The starting design is a nanobody set against an NlpC/P60 domain-containing protein.

Target: MRLTLNNLVGTPWKELPCWELVVEVYKRAGIQLEPYATYWPDMNSPWHEVKEPEVGDIIVMNLYGNNADHIAVYVGEGKMIHSTEYAGVCIVPIDRLRKRILGVYRHKEAQND

Starting nanobody: EVQLLESGGGLVQPGGSLRLSCAASGFTSSIYLESWVRQAPGKGPEWVSGIRYYDGSTYYADSVKGRFTISRDNSKNTLYLQMNSLRAEDTAVYYCARLLPFLPVSDSPLNYRGQGTLVTVSS

Structure prediction before any mutation:
């Protein structure tokens, strides 16, 4: 999956919280995610869990002490892009938050070639 | 660890009203659609309504639109469901849940789902 991240770093959280950042990244890659299209009852998820991240995978975390409460996009080279209330959109090494990672998920439309 | 505690259920006649509450002991997240999900005896769970902490946007299943109102008191970390014009088919155990935008409830455990509160609509 090829990512276009121009002008994302430094965006305030109020403009682009963590899930909306995922939606924007995927929109730039030509994959339309609905901001809240995943409420159901009958929709099959386009996401499946994977063991190791590849570019474009979402990284689900427990950052704030709830169970799954935060999300990032893997951008390669051991780094992820995410948005937090304090810092807004930034790119950080995944190793900094590795103990917080609950799972990694890949979209069915994501292509890595 | 976050806990969710539902209350306000009971026995009510058709056309009546109830207000459900869900108190949470932990922080919420902008990723969540904070929701009411109901389960009637012998049936699978049905999503009813959701609200986003982030911007206050509200969402309703077609079966409850115009009759139910979801709201949240951010200072009390409490989710509400005002149920009006109740019908027999609204009879169910009602749960509050914090739903993720990328997984349906049927495909993942309902983290932060409480014990539920029973609503019975009967003459």
């Amino acid at each position: 999956m090829r990512l276009t991240l121009n002008n994302l770093v430094g965006t305030p959280w109020k403009e682009l919280p963590c899930w909306e950042l995922v939606v924007e990244v995927y929109k730039r890659a030509g994959i339309q995610l609905e901001p809240y299209a995943t409420y159901w009852p009958d929709m099959n998820s386009p996401w499946h869990e994977v063991k190791e991240p590849e570019v474009g995978d979402i990284i689900v975390m427990n950052l704030y002490g709830n169970n799954a409460d935060h999300i990032a996009v893997y951008v390669g080279e051991g780094k992820m892009i995410h948005s937090t209330e304090y810092a807004g959109v930034c790119i950080v090494p995944i190793d900094r938050l590795r103990k917080r990672i609950l799972g990694v998920y890949r979209h069915k439309e994501a292509q890595n070639d | 660890e976050v806990q969710l505690l539902e209350s306000g259920g009971g026995l009510v006649q058709p056309g009546g009203s109830l207000r459900l509450s869900c108190a949470a002991s932990g922080f919420t997240s902008s990723i969540y659609l904070e929701s009411w999900v109901r389960q009637a005896p012998g049936k699978g769970p049905e999503w009813v309504s959701g609200i986003r902490y982030y911007d206050g946007s509200t969402y309703y299943a077609d079966s409850v639109k115009g009759r139910f109102t979801i709201s949240r008191d951010n200072s009390k970390n409490t989710l509400y469901l005002q149920m009006n014009s109740l019908r027999a088919e609204d009879t169910a155990v009602y749960y509050c849940a914090r739903l993720l935008p990328f997984l349906p409830v049927s495909d993942s455990p309902l983290n932060y789902r409480g014990q539920g509160t029973l609503v019975t609509v009967s003459s």

Structures and effects on binding are all computed, not measured. Numbering runs sequentially along each chain, without an antibody scheme.

The nanobody's CDR1 loop lies against target Ala68, Asp69 and Ile71, while CDR2 reaches target Lys14, Glu20 and Tyr36. CDR3 spreads across target Trp19, Trp40 and their neighbors. Each mutant is made from and compared with the reference, the best design so far, which is initially the starting design.

Q: Binder Asn111, in CDR3, grazes target Asn67. Does changing asparagine 111 to threonine leave predicted binding better or worse?

A: Neither; predicted binding is about equal, and the reference stays. Thr111 makes no lasting contact, so the original touch probably contributes little.

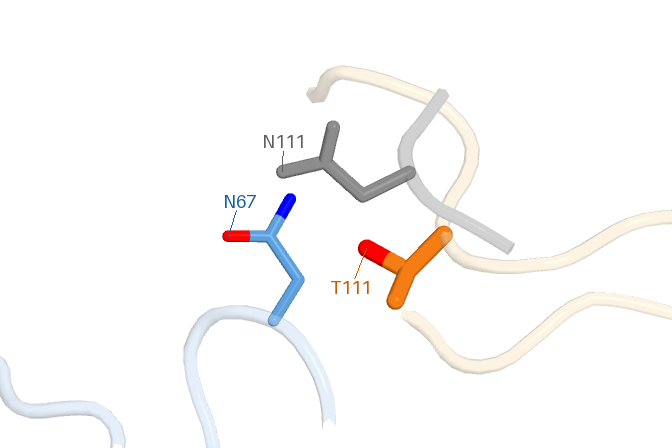
Asparagine 111 to threonine beside target Asn67, with the old side chain gray, the new one orange and target residues blue. Each close-up shows one of several predicted models, with close polar atoms joined by dashes; only those that persist from model to model count as bonds in the text.

Q: Binder Arg52, in CDR2, forms a salt bridge with target Glu20 and rests on Tyr36. Claim: changing arginine 52 to aspartate gives a better predicted binder. Agree or disagree?

A: Disagree; it is predicted to bind worse. Asp52 puts a negative charge near target Glu20, and the nanobody shifts, losing contact with target Trp13. Trading attraction for repulsion is the likely cause.

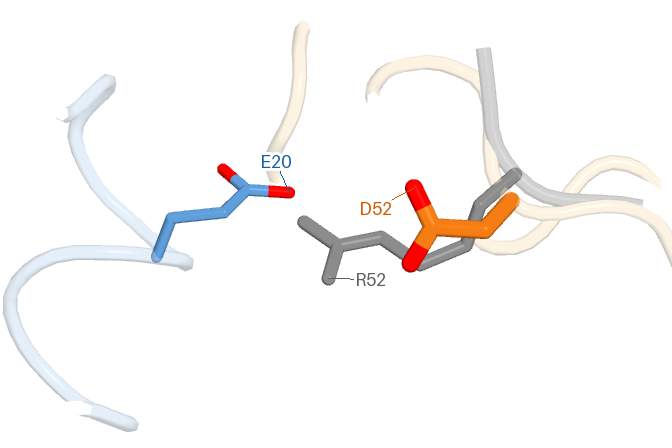
Arginine 52 to aspartate near target Glu20, with the old binder laid onto the new pose.

Q: In CDR3, binder Phe102 sits among target Trp19, Trp47, Ile58, Val60, Ile71 and Tyr105, its backbone hydrogen-bonded to Ser45. Binder Pro104 touches target Trp40 and Ser45. Does changing phenylalanine 102 to valine and proline 104 to histidine improve predicted affinity?

A: No, predicted affinity drops. Val102 loses target Ile58, Val60 and the Ser45 bond, while His104 bonds to the backbone of target Tyr39 and Trp40. Valine may underfill the hydrophobic pocket, though the mutations' effects cannot be separated.

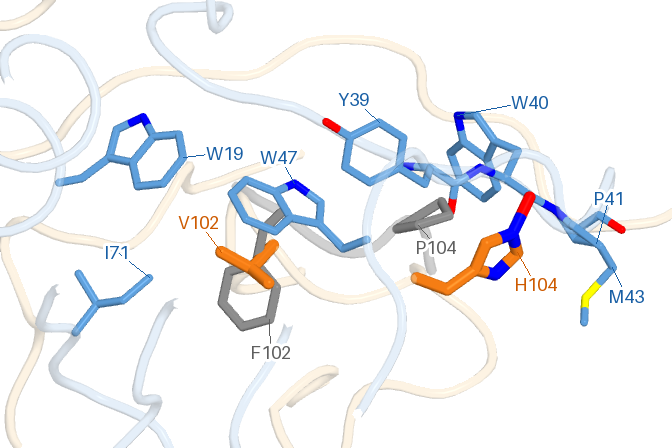
Phenylalanine 102 to valine and proline 104 to histidine, with target Trp19, Tyr39, Trp40, Trp47 and Ile71.

Q: Binder Tyr32, in CDR1, bonds to the backbone of target Ala68 and touches Asp69, while binder Phe102 occupies the pocket. Would changing tyrosine 32 to leucine and phenylalanine 102 to leucine give a better predicted binder?

A: No, a far worse one is predicted. Leu32 touches target Asn66 and Asp69 but lacks the hydrogen bond. In a shifted pose, Leu102 keeps only Trp19 of the pocket and bonds backbone to backbone with target Ala37. Losing either ring could be responsible.

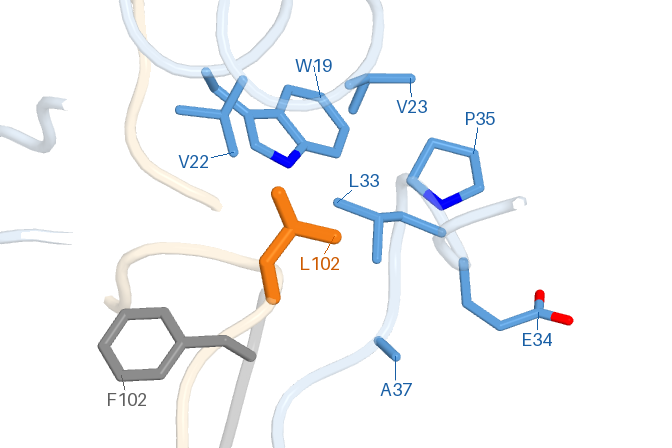
Phenylalanine 102 to leucine, with target Trp19, Pro35 and Ala37.

Q: Binder Tyr54, in CDR2, touches target Trp13 and Pro17 and bonds to the Lys14 backbone. Should changing tyrosine 54 to phenylalanine, along with the pocket-bound phenylalanine 102 to threonine, weaken predicted binding?

A: Yes, it is predicted to be far weaker. Phe54 touches target Lys14 and Pro17 but has no hydroxyl to bond with. Small, polar Thr102 trades the pocket's hydrophobic contacts for target Ala37 and Pro46. Both losses plausibly contribute.

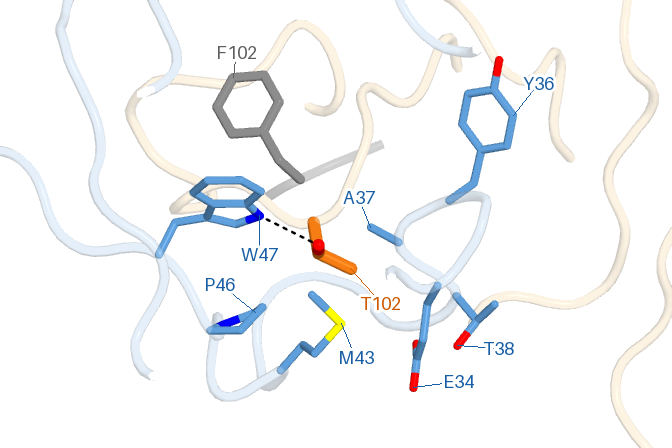
Phenylalanine 102 to threonine, with target Ala37, Pro46 and Trp47.

Q: Binder Ser29, in CDR1, bonds to the backbone of target Asp69, and binder Phe102 lies in the pocket. Does changing serine 29 to glycine and phenylalanine 102 to tyrosine leave predicted binding better or worse?

A: Predicted binding is far worse. The nanobody cannot be placed reliably, so contacts offer no explanation. Glycine might loosen CDR1, or the added hydroxyl might suit the pocket poorly.

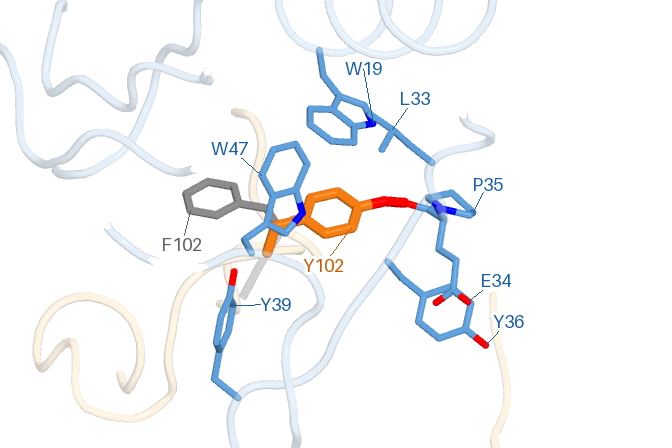
Phenylalanine 102 to tyrosine, with target Trp19, Tyr36 and Trp47.

Q: Binder Tyr59, in CDR2, leans on target Tyr36. Claim: changing tyrosine 59 to methionine improves predicted binding. Agree or disagree?

A: Disagree; the prediction is about equal, so the starting design remains the reference. Met59 only brushes target Tyr36, and binder Pro45, in the framework, gains contact with target Trp40. The ring at 59 seems dispensable in this pose.

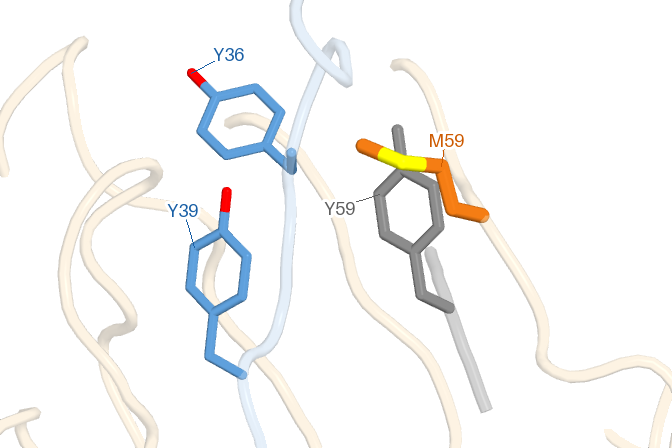
Tyrosine 59 to methionine, with target Tyr36 and Tyr39.

Q: Binder Pro101, in CDR3, rests against target Trp19. Could you tell me whether changing proline 101 to glycine improves predicted affinity?

A: No, predicted affinity falls. Gly101 loses target Trp19 and only skims Tyr36, Ala37 and Tyr39. Proline probably supplies both a nonpolar surface and a stiff backbone beside binder Phe102, and glycine offers neither.

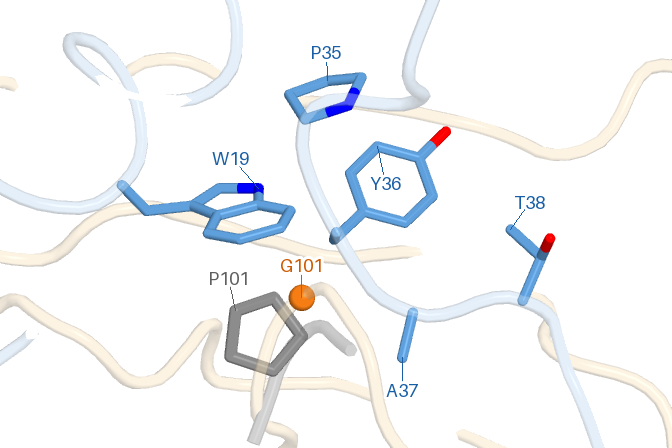
Proline 101 to glycine, with target Trp19, Tyr36 and Ala37.

Q: In CDR3, binder Val105 touches target Trp40, while binder Pro109 has no stable partner. Would ordering valine 105 to proline with proline 109 to alanine give me a better predicted binder?

A: Yes, a better binder is predicted, and it becomes the reference. Pro105 meets target Ala37 as well as Trp40, and Ala109 grazes target Asn67. The pose shifts, bringing binder Phe27 against target Tyr64, Asn66 and Asp69. Relocating the proline may reshape the loop favorably, but neither mutation can be credited alone.

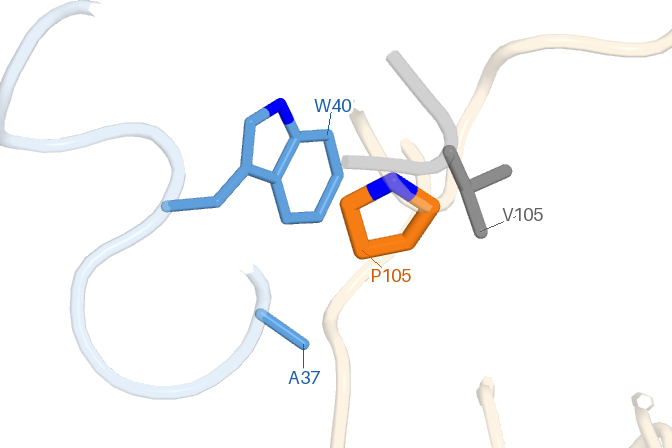
Valine 105 to proline, with target Ala37 and Trp40.

Q: Binder Ala109 makes only glancing contact with target Asn67. Should changing alanine 109 to arginine make predicted binding worse than the reference's?

A: No, it is predicted to bind better, and this mutant becomes the reference. Arg109 forms a salt bridge with target Glu49 and a hydrogen bond to target Tyr105, while its backbone bonds to target Asn67. The long, positive side chain apparently reaches partners that alanine cannot.

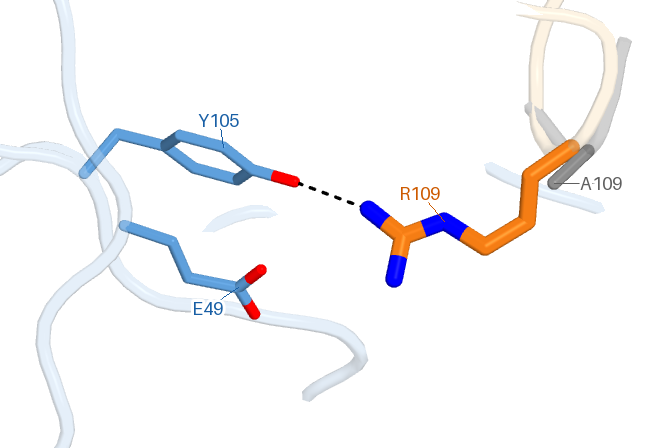
Alanine 109 to arginine, with target Glu49 and Tyr105.

Q: Binder Leu99, in CDR3, just reaches target Ala37. Tell me whether changing leucine 99 to glutamine leaves predicted binding better or worse.

A: It is predicted to be far worse. Gln99 lightly touches target Ala37 and Tyr39, and the nanobody moves, costing binder Tyr54 its bond to the target Glu15 backbone. The contacts at 99 explain little; leucine may instead support the loop's shape.

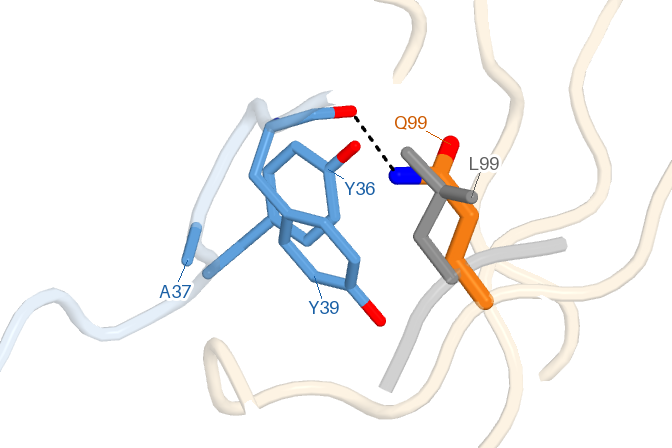
Leucine 99 to glutamine, with target Tyr36, Ala37 and Tyr39.

Q: Binder Ser106, in CDR3, brushes target Trp40. Claim: changing serine 106 to tyrosine gives a better predicted binder. Agree or disagree?

A: Disagree; modelled binding is worse. Tyr106 sits more fully against target Trp40, so the contacts do not explain the decline. Added aromatic contact need not improve a design.

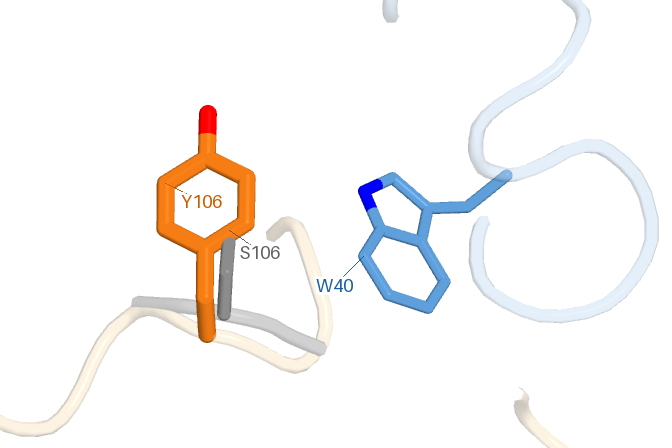
Serine 106 to tyrosine, with target Trp40.

Q: Binder Leu103, in CDR3, lies against target Tyr105. Does changing leucine 103 to isoleucine improve predicted affinity?

A: No, predicted affinity drops. Ile103 keeps the contact, but binder Asp55 comes near the like charge of target Glu20, and binder Tyr54 loses its bond to target Glu15. Branching nearer the backbone may strain the fit, although the link to those CDR2 changes is uncertain.

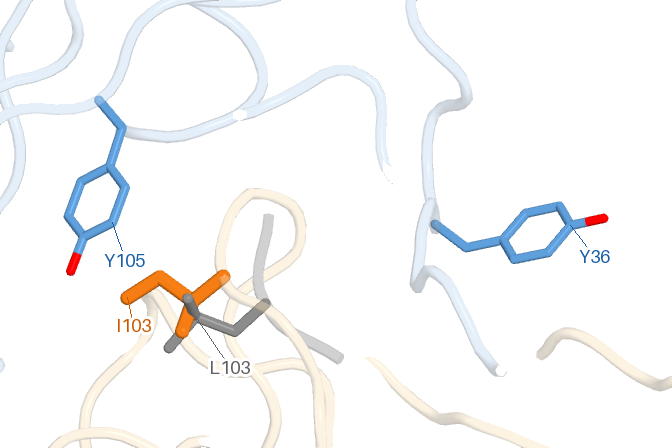
Leucine 103 to isoleucine, with target Tyr36 and Tyr105.

Q: Binder Ile31, in CDR1, nestles against target Ala68, Asp69, His70 and Ile71. Would changing isoleucine 31 to serine give me a better predicted binder?

A: No, a much worse one is expected. The pose is too uncertain for contacts to be read. Small, polar serine probably cannot replace the nonpolar bulk that seats CDR1 here.

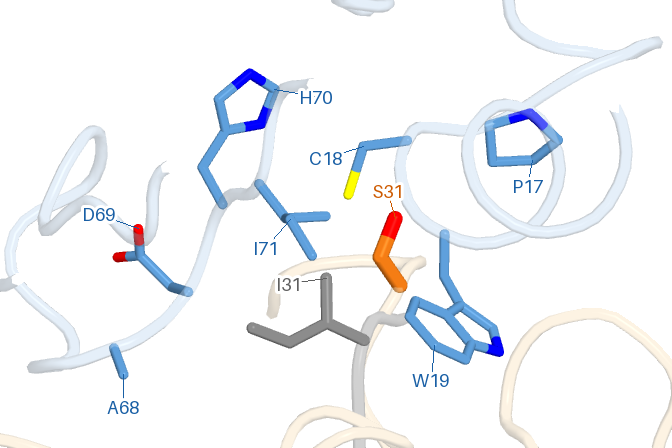
Isoleucine 31 to serine, with target Ala68, Asp69, His70 and Ile71.

Q: In the reference, binder Tyr54 bonds to the backbone of target Lys14 and Glu15 and touches Pro17 and Glu20. Should changing tyrosine 54 to lysine weaken predicted binding?

A: Yes, predicted binding is far weaker. Lys54 merely grazes target Trp13, forming no salt bridge despite the nearby glutamates. This site seems to reward a ring with a backbone-bonding hydroxyl more than a positive charge.

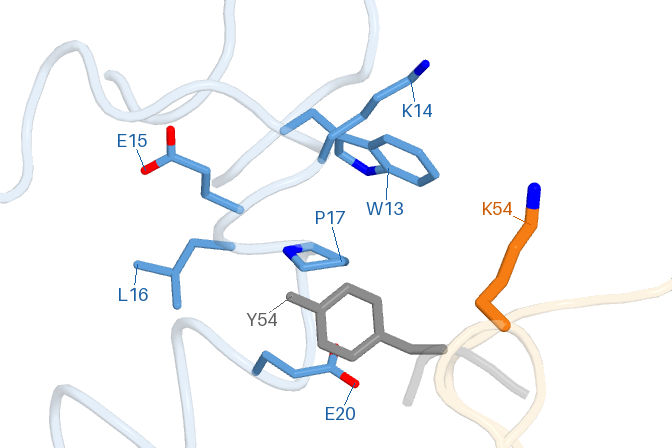
Tyrosine 54 to lysine, with target Trp13, Lys14, Glu15, Pro17 and Glu20.

Q: Binder Ile31 contacts target Ala68 through Ile71, and binder Arg109 engages target Glu49, Asn67 and Tyr105. Does changing isoleucine 31 to serine and arginine 109 to aspartate leave predicted binding better or worse?

A: Computed binding is far worse. Neither new residue holds on to the target. Aspartate cannot replace the salt bridge to target Glu49, but Ser31 alone already causes a large drop, so aspartate's share is unknown.

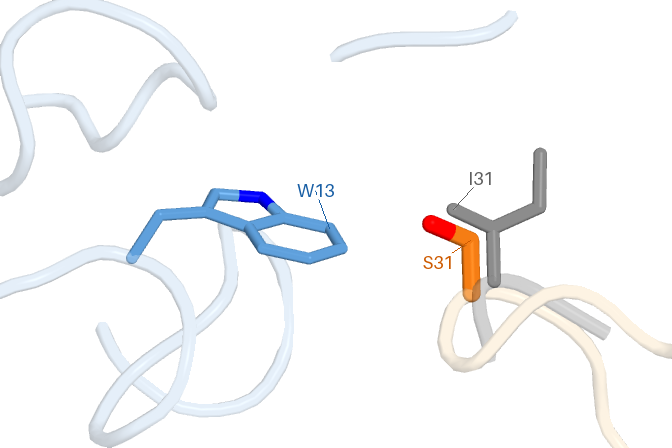
Isoleucine 31 to serine with target Trp13, the old binder laid onto the new pose.

Q: Binder Leu110, in CDR3, rests on target Ala68. Claim: changing leucine 110 to serine improves predicted binding. Agree or disagree?

A: Disagree; it is predicted to bind far worse. Ser110 finds no lasting partner, the pose changes, and binder Phe27 leaves target Asn66. Leucine's modest hydrophobic contact may help hold the nanobody's orientation.

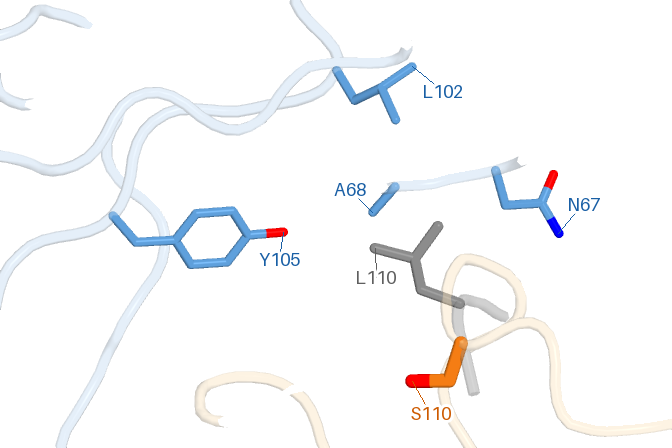
Leucine 110 to serine, with target Asn67, Ala68, Leu102 and Tyr105.

Q: Binder Phe27, in CDR1, touches target Asn66 and Asp69, and binder Leu110 touches target Ala68. Does changing phenylalanine 27 to tyrosine and leucine 110 to asparagine improve predicted affinity?

A: No, predicted affinity drops sharply. Tyr27 meets target Tyr64 instead, Asn110 loses its hold, and binder Tyr54 loses its bonds to the target backbone. This fits a need for nonpolar bulk at 110, though Tyr27 may contribute.

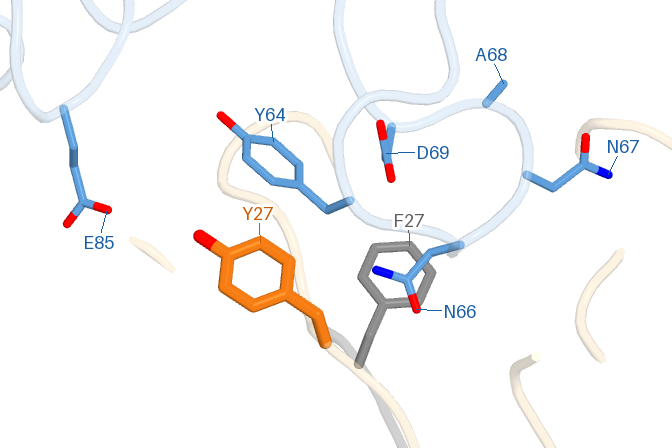
Phenylalanine 27 to tyrosine, with target Tyr64, Asn66 and Asp69.

The best design overall carries valine 105 to proline and proline 109 to arginine, the latter reached through alanine. It is predicted to bind far better than the starting design, with a confidently modelled interface.

Final nanobody: EVQLLESGGGLVQPGGSLRLSCAASGFTSSIYLESWVRQAPGKGPEWVSGIRYYDGSTYYADSVKGRFTISRDNSKNTLYLQMNSLRAEDTAVYYCARLLPFLPPSDSRLNYRGQGTLVTVSS

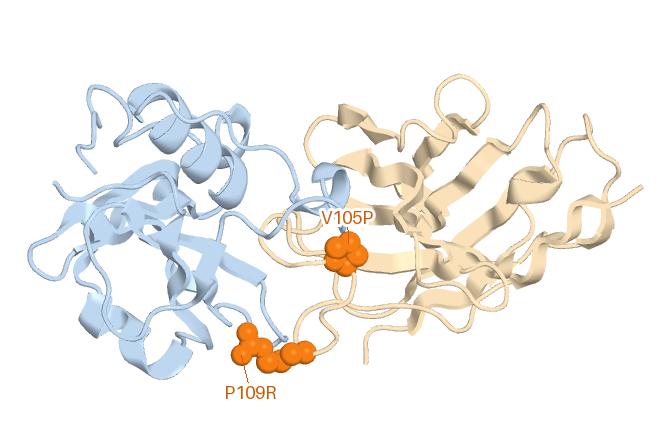
The final complex, with the target pale blue, the binder pale orange and side chains that differ from the start as orange spheres.

The predictions favor a CDR3 that presents nonpolar side chains to the target. Binder Phe102 fills the pocket around target Trp19 and Trp47, and every mutant replacing it fares worse, though each carries a second mutation. Beside it, Pro101 is preferred to glycine and Leu103 to isoleucine. Binder Pro105 against target Trp40 belongs to a favorable pair of changes, and a long, positive Arg109 suits target Glu49.

Elsewhere, they favor hydrophobic bulk at binder Ile31 and Leu110 near target Ala68, a positive Arg52 facing target Glu20, and an aromatic Tyr54 that bonds to the target backbone. Binder positions 59 and 111 tolerate methionine and threonine, respectively, in the starting design. The changes to avoid are polar replacements at binder positions 31, 99 and 110, a negative charge at 52, lysine at 54 and tyrosine at 106.